# Side-chain changes in an antibody Fv against a DUF739 family protein

The target was a DUF739 family protein from Eubacteriales: MSNEICFNYDKLKGKIKEKCDTHSNFAKQMGWSTTTMTAKINNSSDFSQSEIFKAVDILGLNTADISTYFFTPKV

The starting Fv, with its heavy chain (HC) and light chain (LC) each numbered sequentially, was: VH: QVQLVQSGAEVKKPGSSVKVSCKASGGTSNEFFLSWVRQAPGQGLEYLGEVFLEFGSANYNKKFKGRVTITADKSTSTAYMELSSLRSEDTAVYYCARMDNLTPEPGKSRDYWGQGTMVTVSS VL: DVVMTQSPLSLPVTLGQPASISCRSSQSLVLRSGYNFLNWFQQRPGQSPRRLIYKGSDRSSGVPDRFSGSGSGTDFTLKISRVEAEDVGVYYCMQVLEDQPTFGQGTKLEIK

Computed backbone of the complex, before any changes:
């Protein structure tokens, strides 16, 4: 799996905690295994447009903030 | 005001590769996905994959994962789709699209499509 | 893979009359919030596709209000209240929820 750019998901994790309480609860709503959840958050797998769309719906995110939550490069 | 302009038609032999470009203009940001969709003559639409233009993060239809490479050049706001090991079944019009499935306001969402690139694979 | 099945595949309509196109998904496209991950596209002869409807029922910018989408879960309908000459073309539904996005086979609308 190519991870040419790694993303900082700290704001996303904060929103997951706020709206879903746990990563496991969020993963369940996404239809993901815990392995998939771990891969996303650890940059072993990138979010697709469909997955972002789904996450925005589940977490109640503003579409103007998609870049902040999903595409903030690690420093 | 946003426009997607694709490279010109291609005629290719079986077993070769084709690389189609899609240049986005008229916007102020590269922070969006460009999707690739193809349509064989007289047939329906088939999704190939997508790339986030700013960072080059790509996702593929697994039917094509071994043969399709999608890349981006943010400095020119251009995405590329390369299809290898071409077969006659790959003859199609290839489209790029910016499909906004979300908006900050209802009724303000719209999509943008390139003009299409005809790729003909013949022996 | 999510299979999208459209009906009818060919739809001759008299100008000014309504048209209705059905799309059925092999899996539910709704999440617990009630949001439907289903889009409708129009492709006029010789043109690129354009999106008419997203989220199952929301019109894209610039789409006339004679187009409407309805349905939830697995059964979706696109309606045109009064068909105009410019509505000739092929209509596709597309799921954007599971795996890779997939399209229906298309419905060719023509004026009889």
């Amino acid at each position: 799996m190519s991870n040419e750019i790694c993303f900082n998901y700290d704001k996303l994790k904060g929103k997951i905690k706020e709206k879903c309480d746990t990563h496991s609860n969020f993963a369940k709503q996404m239809g993901w295994s815990t392995t998939t959840m771990t891969a996303k958050i650890n940059n072993s797998s990138d979010f697709s447009q469909s997955e972002i769309f789904k996450a925005v719906d589940i977490l109640g995110l503003n579409t103007a903030d998609i870049s902040t939550y999903f595409f903030t490069p690690k420093v | 005001q946003v426009q997607l302009v694709q490279s010109g038609a291609e005629v290719k032999k079986p077993g070769s590769s084709v690389k189609v470009s899609c240049k986005a203009s008229g916007g102020t940001s590269n922070e969006f996905f460009l999707s690739w969709v193809r349509q064989a003559p007289g047939q329906g639409l088939e999704y190939l994959g997508e790339v986030f233009l700013e960072f080059g993060s790509a996702n593929y239809n697994k039917k094509f994962k071994g043969r399709v490479t999608i890349t981006a050049d943010k400095s020119t706001s251009t995405a590329y789709m390369e299809l290898s090991s071409l077969r006659s079944e790959d003859t199609a019009v290839y489209y790029c699209a910016r499909m906004d499935n979300l908006t900050p306001e209802p009724g303000k969402s719209r999509d943008y499509w390139g003009q299409g690139t005809m790729v003909t694979v013949s022996s | 893979d999510v299979v999208m099945t459209q009906s009818p595949l060919s739809l001759p309509v008299t100008l000014g009359q309504p048209a209705s196109i059905s799309c059925r998904s092999s899996q539910s496209l709704v999440l617990r919030s009630g949001y439907n991950f289903l889009n409708w596209f129009q492709q006029r002869p010789g043109q690129s596709p354009r999106r008419l409807i997203y989220k199952g029922s929301d019109r894209s910018s610039g789409v006339p209000d004679r187009f409407s989408g309805s349905g939830s879960g697995t059964d979706f309908t696109l309606k045109i209240s009064r068909v105009e000459a410019e509505d000739v073309g092929v209509y596709y539904c597309m799921q954007v929820l599971e795996d890779q996005p997939t399209f229906g086979q298309g419905t060719k609308l023509e004026i009889k």

All structures and outcomes described here were computed predictions, and none was measured in an experiment.

## 1. HC N59M + LC S33N

In the starting design, HC N59 in CDR-H2 rested against target S48, and LC S33 in CDR-L1 hydrogen-bonded to target D57. With both replaced, the candidate scored far below the start, which remained the current lead. No reliable pose was obtained, so the loss could not be traced to a contact or to either change.

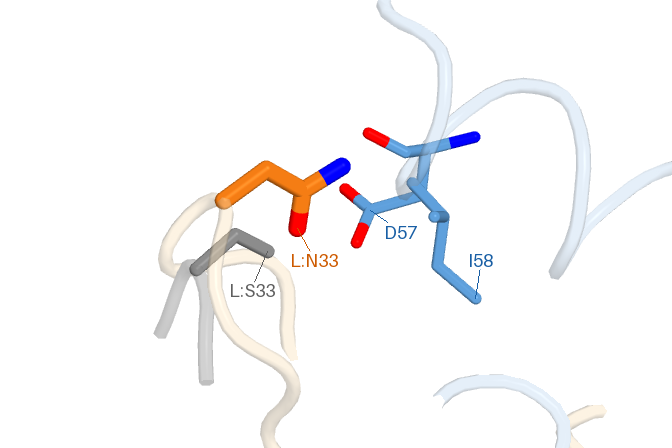
LC S33N is overlaid on the earlier pose near target D57 and I58, with the old side chain gray, the new one orange and target residues blue. Only one of the repeated predictions is pictured each time, with dashes for its possible hydrogen bonds; the text goes by what most predictions agree on, which may be fewer bonds.

## 2. HC F52P + HC P104Y

HC F52 lay against target F71, while HC P104 in CDR-H3 only grazed target T63. The modelled interaction became far weaker when they were changed together. The complex could not be placed with confidence. Proline may have both removed an aromatic contact and distorted CDR-H2, although the bulky tyrosine could also have contributed.

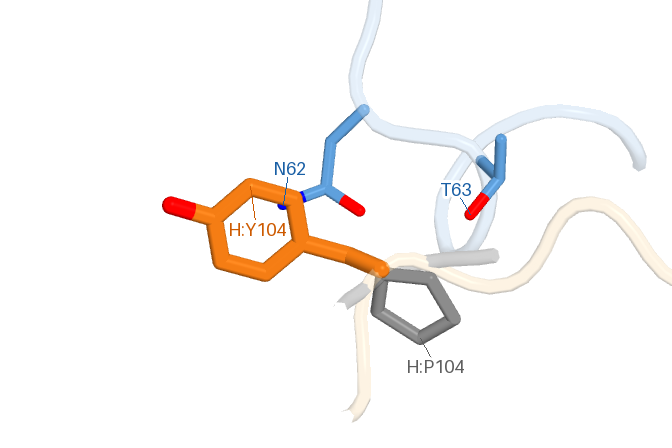
HC P104Y is superimposed on the earlier pose beside target N62 and T63.

## 3. HC S57K

HC S57, a CDR-H2 serine hydrogen-bonded to target D46, was replaced by lysine. Predicted affinity increased greatly, and this candidate became the current lead. The lysine formed a salt bridge with target D46, hydrogen-bonded to the backbone of target I5, and lay against target I5, F7 and D46. It probably suited the site because its charged tip complemented the acid while its long aliphatic stem reached the neighbouring hydrophobic residues.

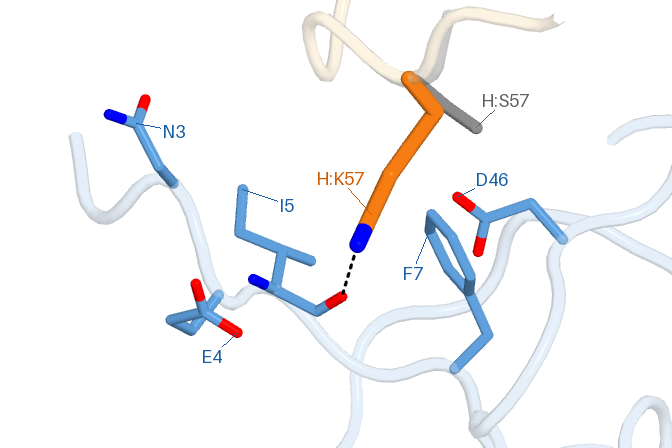
HC S57K is shown with target N3, E4, I5, F7 and D46.

## 4. HC F55V

The ring of HC F55 in CDR-H2 covered a nonpolar patch formed by target I5, F7, F71 and P73. With valine there, the candidate came out far behind the current lead in the prediction. Valine reached only target F7 and F71. HC K57 also lost its contacts with target I5, and LC V96 its backbone hydrogen bond to target S50, suggesting that the large ring helped to seat the wider interface.

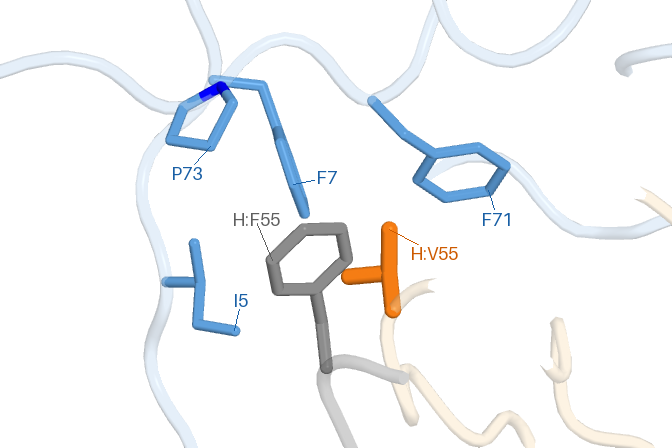
HC F55V is shown against target I5, F7, F71 and P73.

## 5. LC P101Y

LC P101 in CDR-L3 made only marginal contact with target S50. The tyrosine candidate scored level with the current lead and was not retained. Tyrosine packed against target S50, and LC D99 gained hydrogen bonds to target S48 and S50, but the backbone bond from LC V96 to target S50 disappeared. These gains and losses may have cancelled.

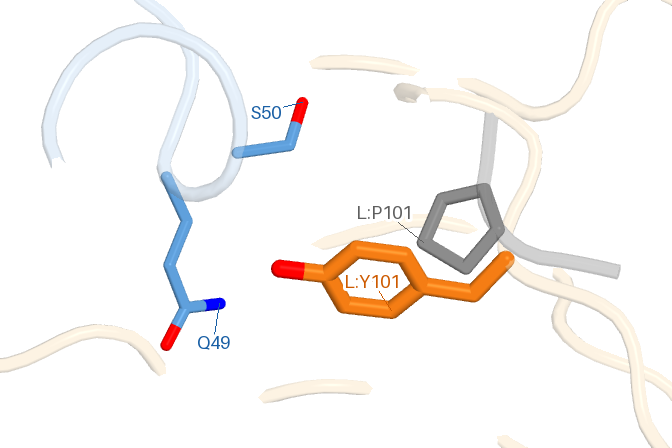
LC P101Y appears beside target Q49 and S50.

## 6. HC F55V + HC M99F

Valine again replaced the HC F55 ring on the target's nonpolar patch, now together with phenylalanine at HC M99, a CDR-H3 residue that brushed target Q49. Predicted affinity decreased relative to the current lead. HC V55 touched only target F71, and HC K57 again lost its hold on target I5. HC F99 still scarcely reached target Q49, so the added ring apparently supplied no replacement packing.

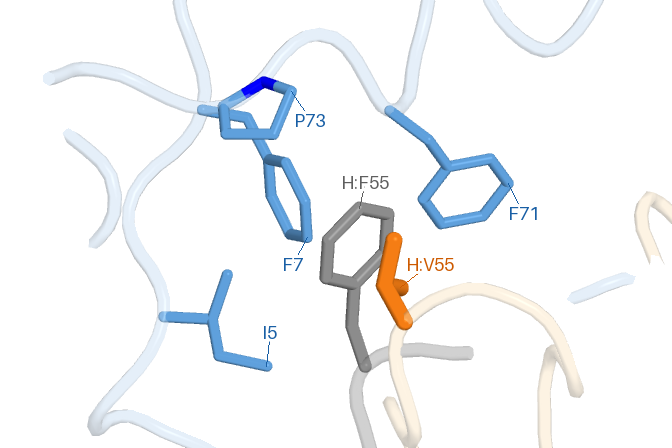
HC F55V is drawn with target I5, F7, F71 and P73.

## 7. HC F52Q + HC K57S

This candidate replaced HC F52, the partner of target F71, with glutamine and returned HC K57, salt-bridged to target D46, to serine. It scored far below the current lead and gave no dependable pose. Reversing the favourable lysine change could account for much of the loss, leaving the cost of the glutamine unresolved.

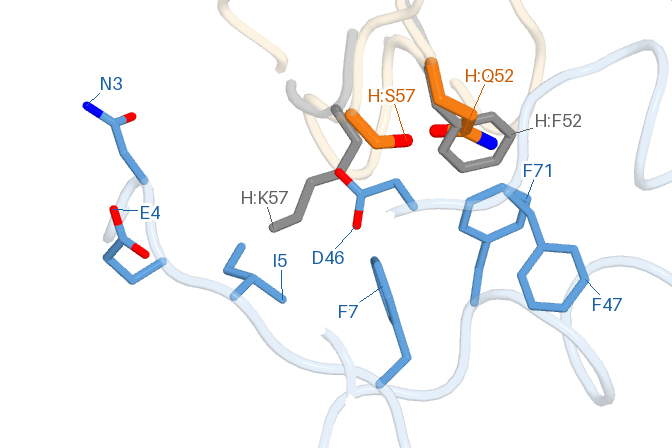
HC F52Q + HC K57S are laid over the earlier pose with target N3, E4, I5, F7, D46, F47 and F71.

## 8. HC F33S + LC F37N

HC F33 in CDR-H1 contacted target Q49, I52 and F71, and LC F37 in CDR-L1 contacted target F53, K54 and D57. Exchanging both for small polar residues made the modelled interaction far weaker. The resulting pose was too uncertain to interpret. Lost packing surface was a likely cause, but the two changes could not be separated.

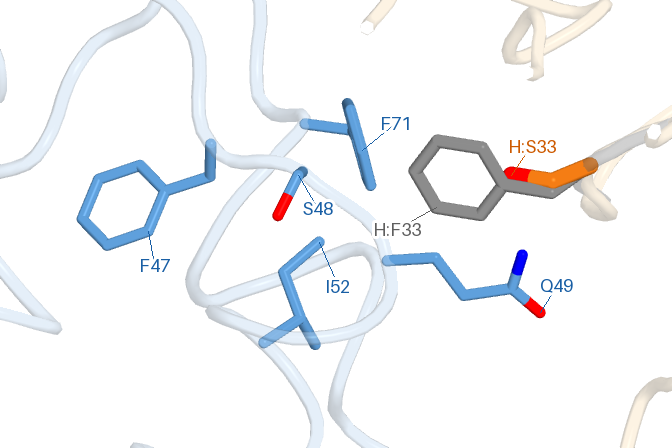
HC F33S is placed on the earlier pose among target F47, S48, Q49, I52 and F71.

## 9. HC F33W

HC F33, seated against target Q49, I52 and F71, was enlarged to tryptophan. Predicted affinity decreased sharply from that of the current lead. Tryptophan kept the same partners, and only the contact between LC F37 and target K54 was lost. The contacts hardly explained so large an effect, though the indole may have been too bulky for the site.

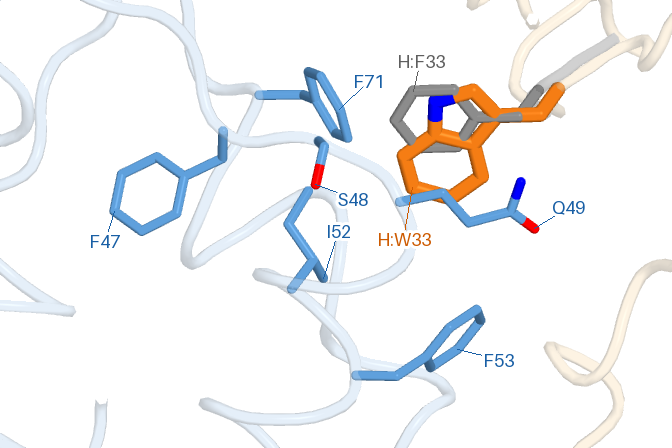
HC F33W is shown among target F47, S48, Q49, I52, F53 and F71.

## 10. HC D100N + LC Q100P

Neither HC D100 in CDR-H3 nor LC Q100 in CDR-L3 had a persistent contact with the target. The double change came out ahead in the prediction and became the current lead. The new residues also lacked stable contacts, but neighbouring LC D99 gained hydrogen bonds to target S48 and S50. The benefit was presumably indirect, perhaps through proline restricting the shape of CDR-L3. Similar bonds had appeared in candidate 5 without a net gain, so they were an incomplete explanation.

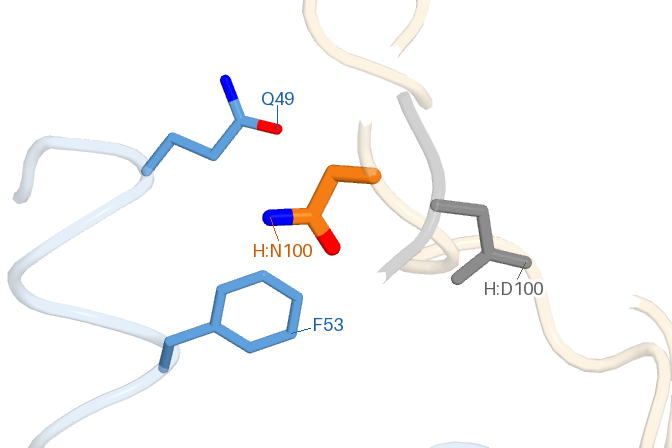
HC D100N is shown with target Q49 and F53.

## 11. LC S33N

LC S33, hydrogen-bonded to target D57, was now changed to asparagine alone. Predicted affinity was essentially unchanged, and the current lead kept its serine. Asparagine lay against target D57 and bonded to its backbone, apparently an even trade, while LC L31 gained contact with target I58. This tolerance pointed to HC N59M as the likelier liability in candidate 1, although the backgrounds differed.

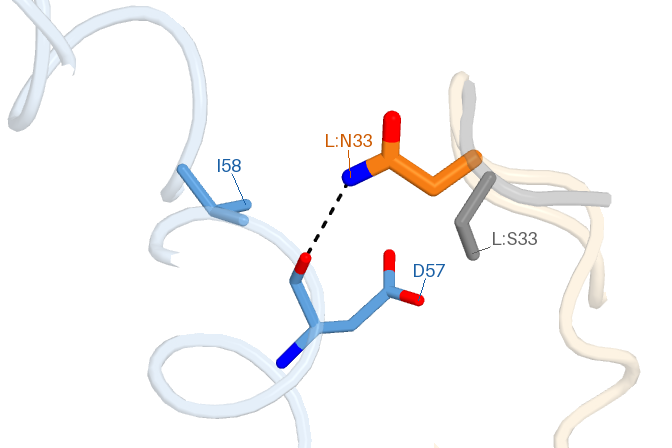
LC S33N appears next to target D57 and I58.

## 12. HC L102Q + LC Y35N

HC L102 in CDR-H3 packed against target F53 and I66, whereas LC Y35 in CDR-L1 only skimmed target D57. The modelled interaction became stronger with the two changes, and both were carried into the current lead. LC N35 hydrogen-bonded to target D57, HC Q102 kept target F53 but lost I66, and HC N101 gained contact with target Q49. A short amide may have suited the aspartate better than a bulky ring did, but neither change was tested alone.

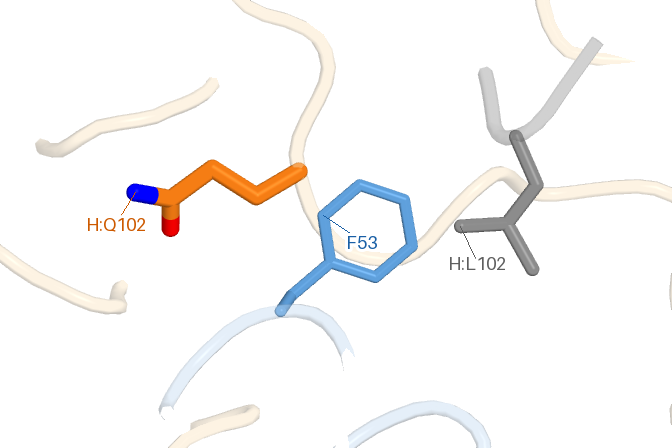
HC L102Q is shown beside target F53, with the old binder overlaid on the new pose.

## 13. HC N100D

HC N100, which by now lightly touched target Q49 and F53, was returned to aspartate. The candidate scored on a par with the current lead, which stayed in place. Aspartate made no lasting contact, and HC N101 lost its packing against target Q49. The indifference to this reversal suggested that LC Q100P had supplied the gain in candidate 10.

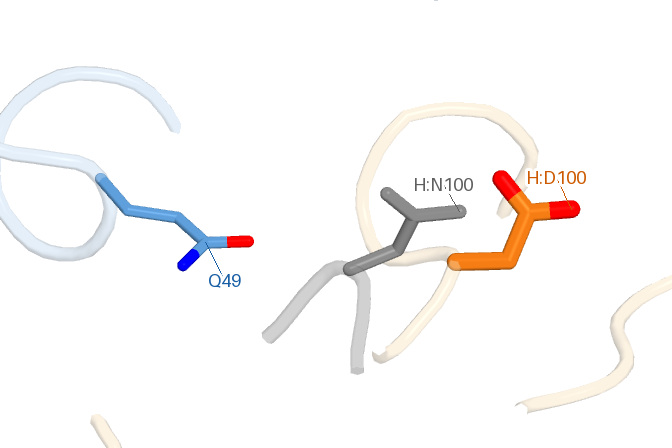
HC N100D is drawn with target Q49.

## 14. HC E31R + HC N100D

HC E31 in CDR-H1, hydrogen-bonded to target S67, became arginine alongside the same reversal of the peripheral HC N100. The pair was expected neither to help nor to hurt and was set aside. Arginine bonded to the backbone of target F71, HC D100 had no stable partner, and the HC T103 backbone gained a bond to target T63. One set of polar contacts seemed to substitute for another.

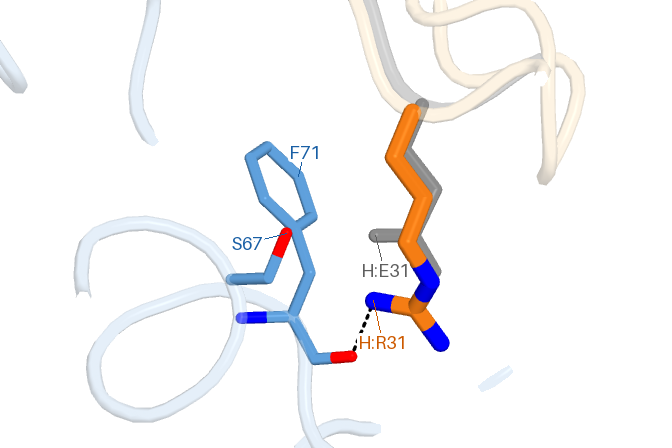
HC E31R is shown near target S67 and F71.

## 15. HC N100D + HC N101I

Here the reversal at HC N100 accompanied isoleucine at HC N101, which had packed against target Q49, bonded to it through its own backbone, and hydrogen-bonded to target S50. The candidate drew level with the current lead in the prediction and was not adopted. Isoleucine preserved the backbone bond and contacted target Q49, S50 and F53, while HC D100 remained marginal. Added packing plausibly offset the lost side-chain hydrogen bond.

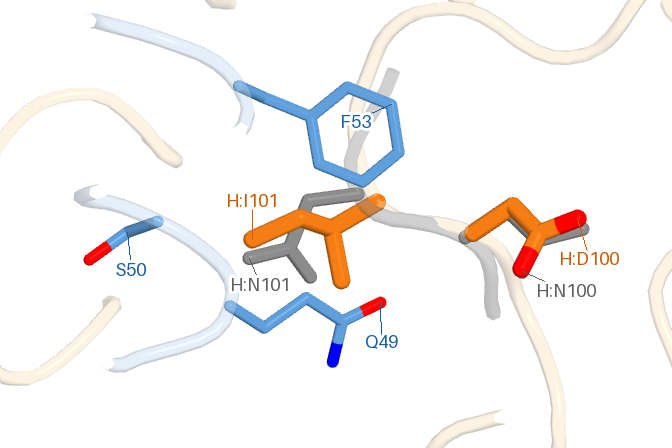
HC N100D + HC N101I are shown with target Q49, S50 and F53.

## 16. HC F52L + HC N59Y

In CDR-H2, HC F52 adjoined target F71 and HC N59 adjoined target S48. With leucine and tyrosine in their places, the candidate scored below the current lead. Leucine still met target F71, and tyrosine spread over target D46, F47 and S48, bonding to the F47 backbone. The broader contacts did not explain the decline, which might have reflected lost ring-to-ring packing or crowding by tyrosine.

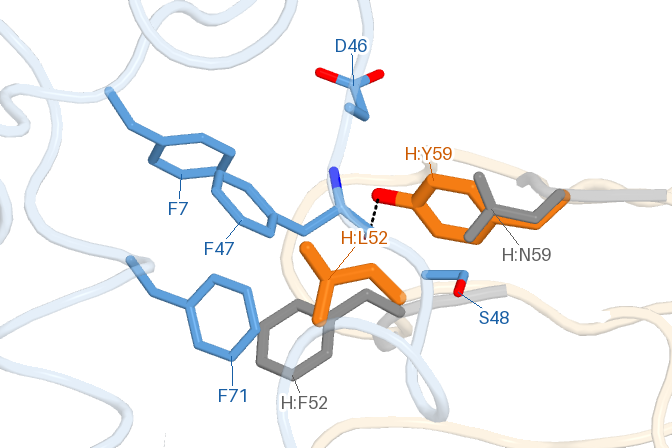
HC F52L + HC N59Y are drawn with target F7, D46, F47, S48 and F71.

## 17. HC E31R

HC E31, the hydrogen-bond partner of target S67, was changed to arginine on its own. The modelled interaction was about as strong as before, and the current lead was retained. Arginine again bonded to the backbone of target F71, and HC E50 gained a hydrogen bond to target Q49. The position appeared to accept either charge, perhaps because each side chain found a polar partner.

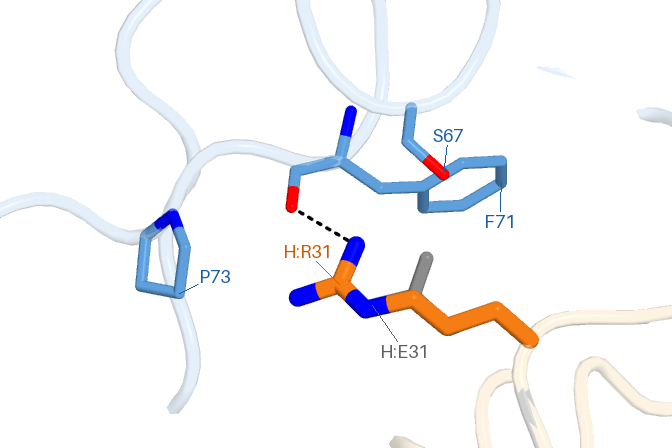
HC E31R appears with target S67, F71 and P73.

## 18. HC F33L

Leucine replaced HC F33, whose ring spanned target Q49, I52 and F71. The change was expected to hurt binding relative to the current lead. Leucine retained only target Q49, and HC E31 lost its bond to target S67. Together with the tryptophan result, this implied a site matched to the size and shape of phenylalanine, where hydrophobicity alone was insufficient.

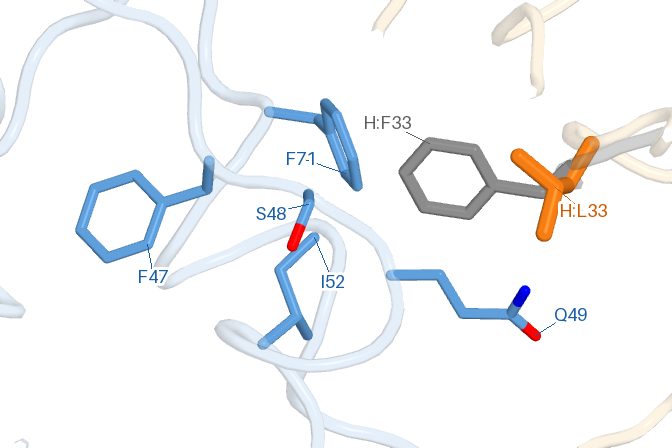
HC F33L is shown among target F47, S48, Q49, I52 and F71.

## The resulting design and the target's preferences

Candidate 12 was the best design overall, with a predicted affinity far above that of the start. It carried HC S57K + HC D100N + HC L102Q + LC Y35N + LC Q100P.

Its sequence was: VH: QVQLVQSGAEVKKPGSSVKVSCKASGGTSNEFFLSWVRQAPGQGLEYLGEVFLEFGKANYNKKFKGRVTITADKSTSTAYMELSSLRSEDTAVYYCARMNNQTPEPGKSRDYWGQGTMVTVSS VL: DVVMTQSPLSLPVTLGQPASISCRSSQSLVLRSGNNFLNWFQQRPGQSPRRLIYKGSDRSSGVPDRFSGSGSGTDFTLKISRVEAEDVGVYYCMQVLEDPPTFGQGTKLEIK

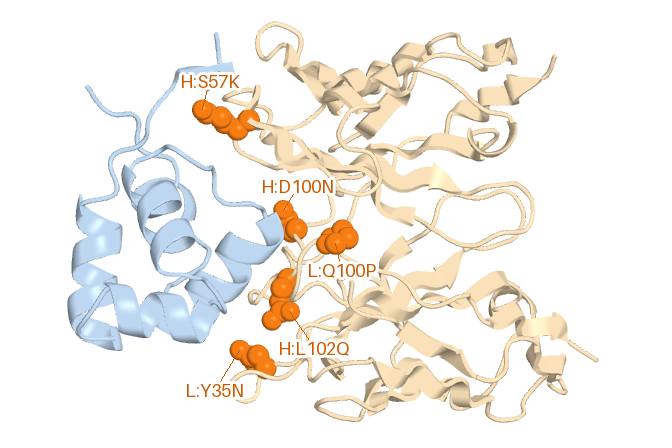
The whole final complex is shown with the target pale blue, the binder pale orange and side chains that differ from the start as orange spheres.

The predictions favoured phenylalanines at HC 33, 52 and 55, gathered around target F71 and the nearby nonpolar surface, although HC 52 was only varied in pairs. The clearest single gain came from lysine at HC 57, which combined charge pairing with target D46 and packing against target I5 and F7.

Along the target helix bearing F53, K54 and D57, the best model used LC F37 for packing, LC E98 for a salt bridge to target K54, and small hydrogen-bond donors at LC 33 and 35 for target D57. LC N35 was favoured jointly with HC Q102, and proline at LC 100 probably helped indirectly. HC 31, 100 and 101 and LC 33 tolerated the alternatives tried in the later leads.

The predictions argued against shrinking HC F55, making HC F33 either larger or smaller, or giving up HC K57. Larger residues at HC 59 were also suspect, though only on the evidence of paired changes.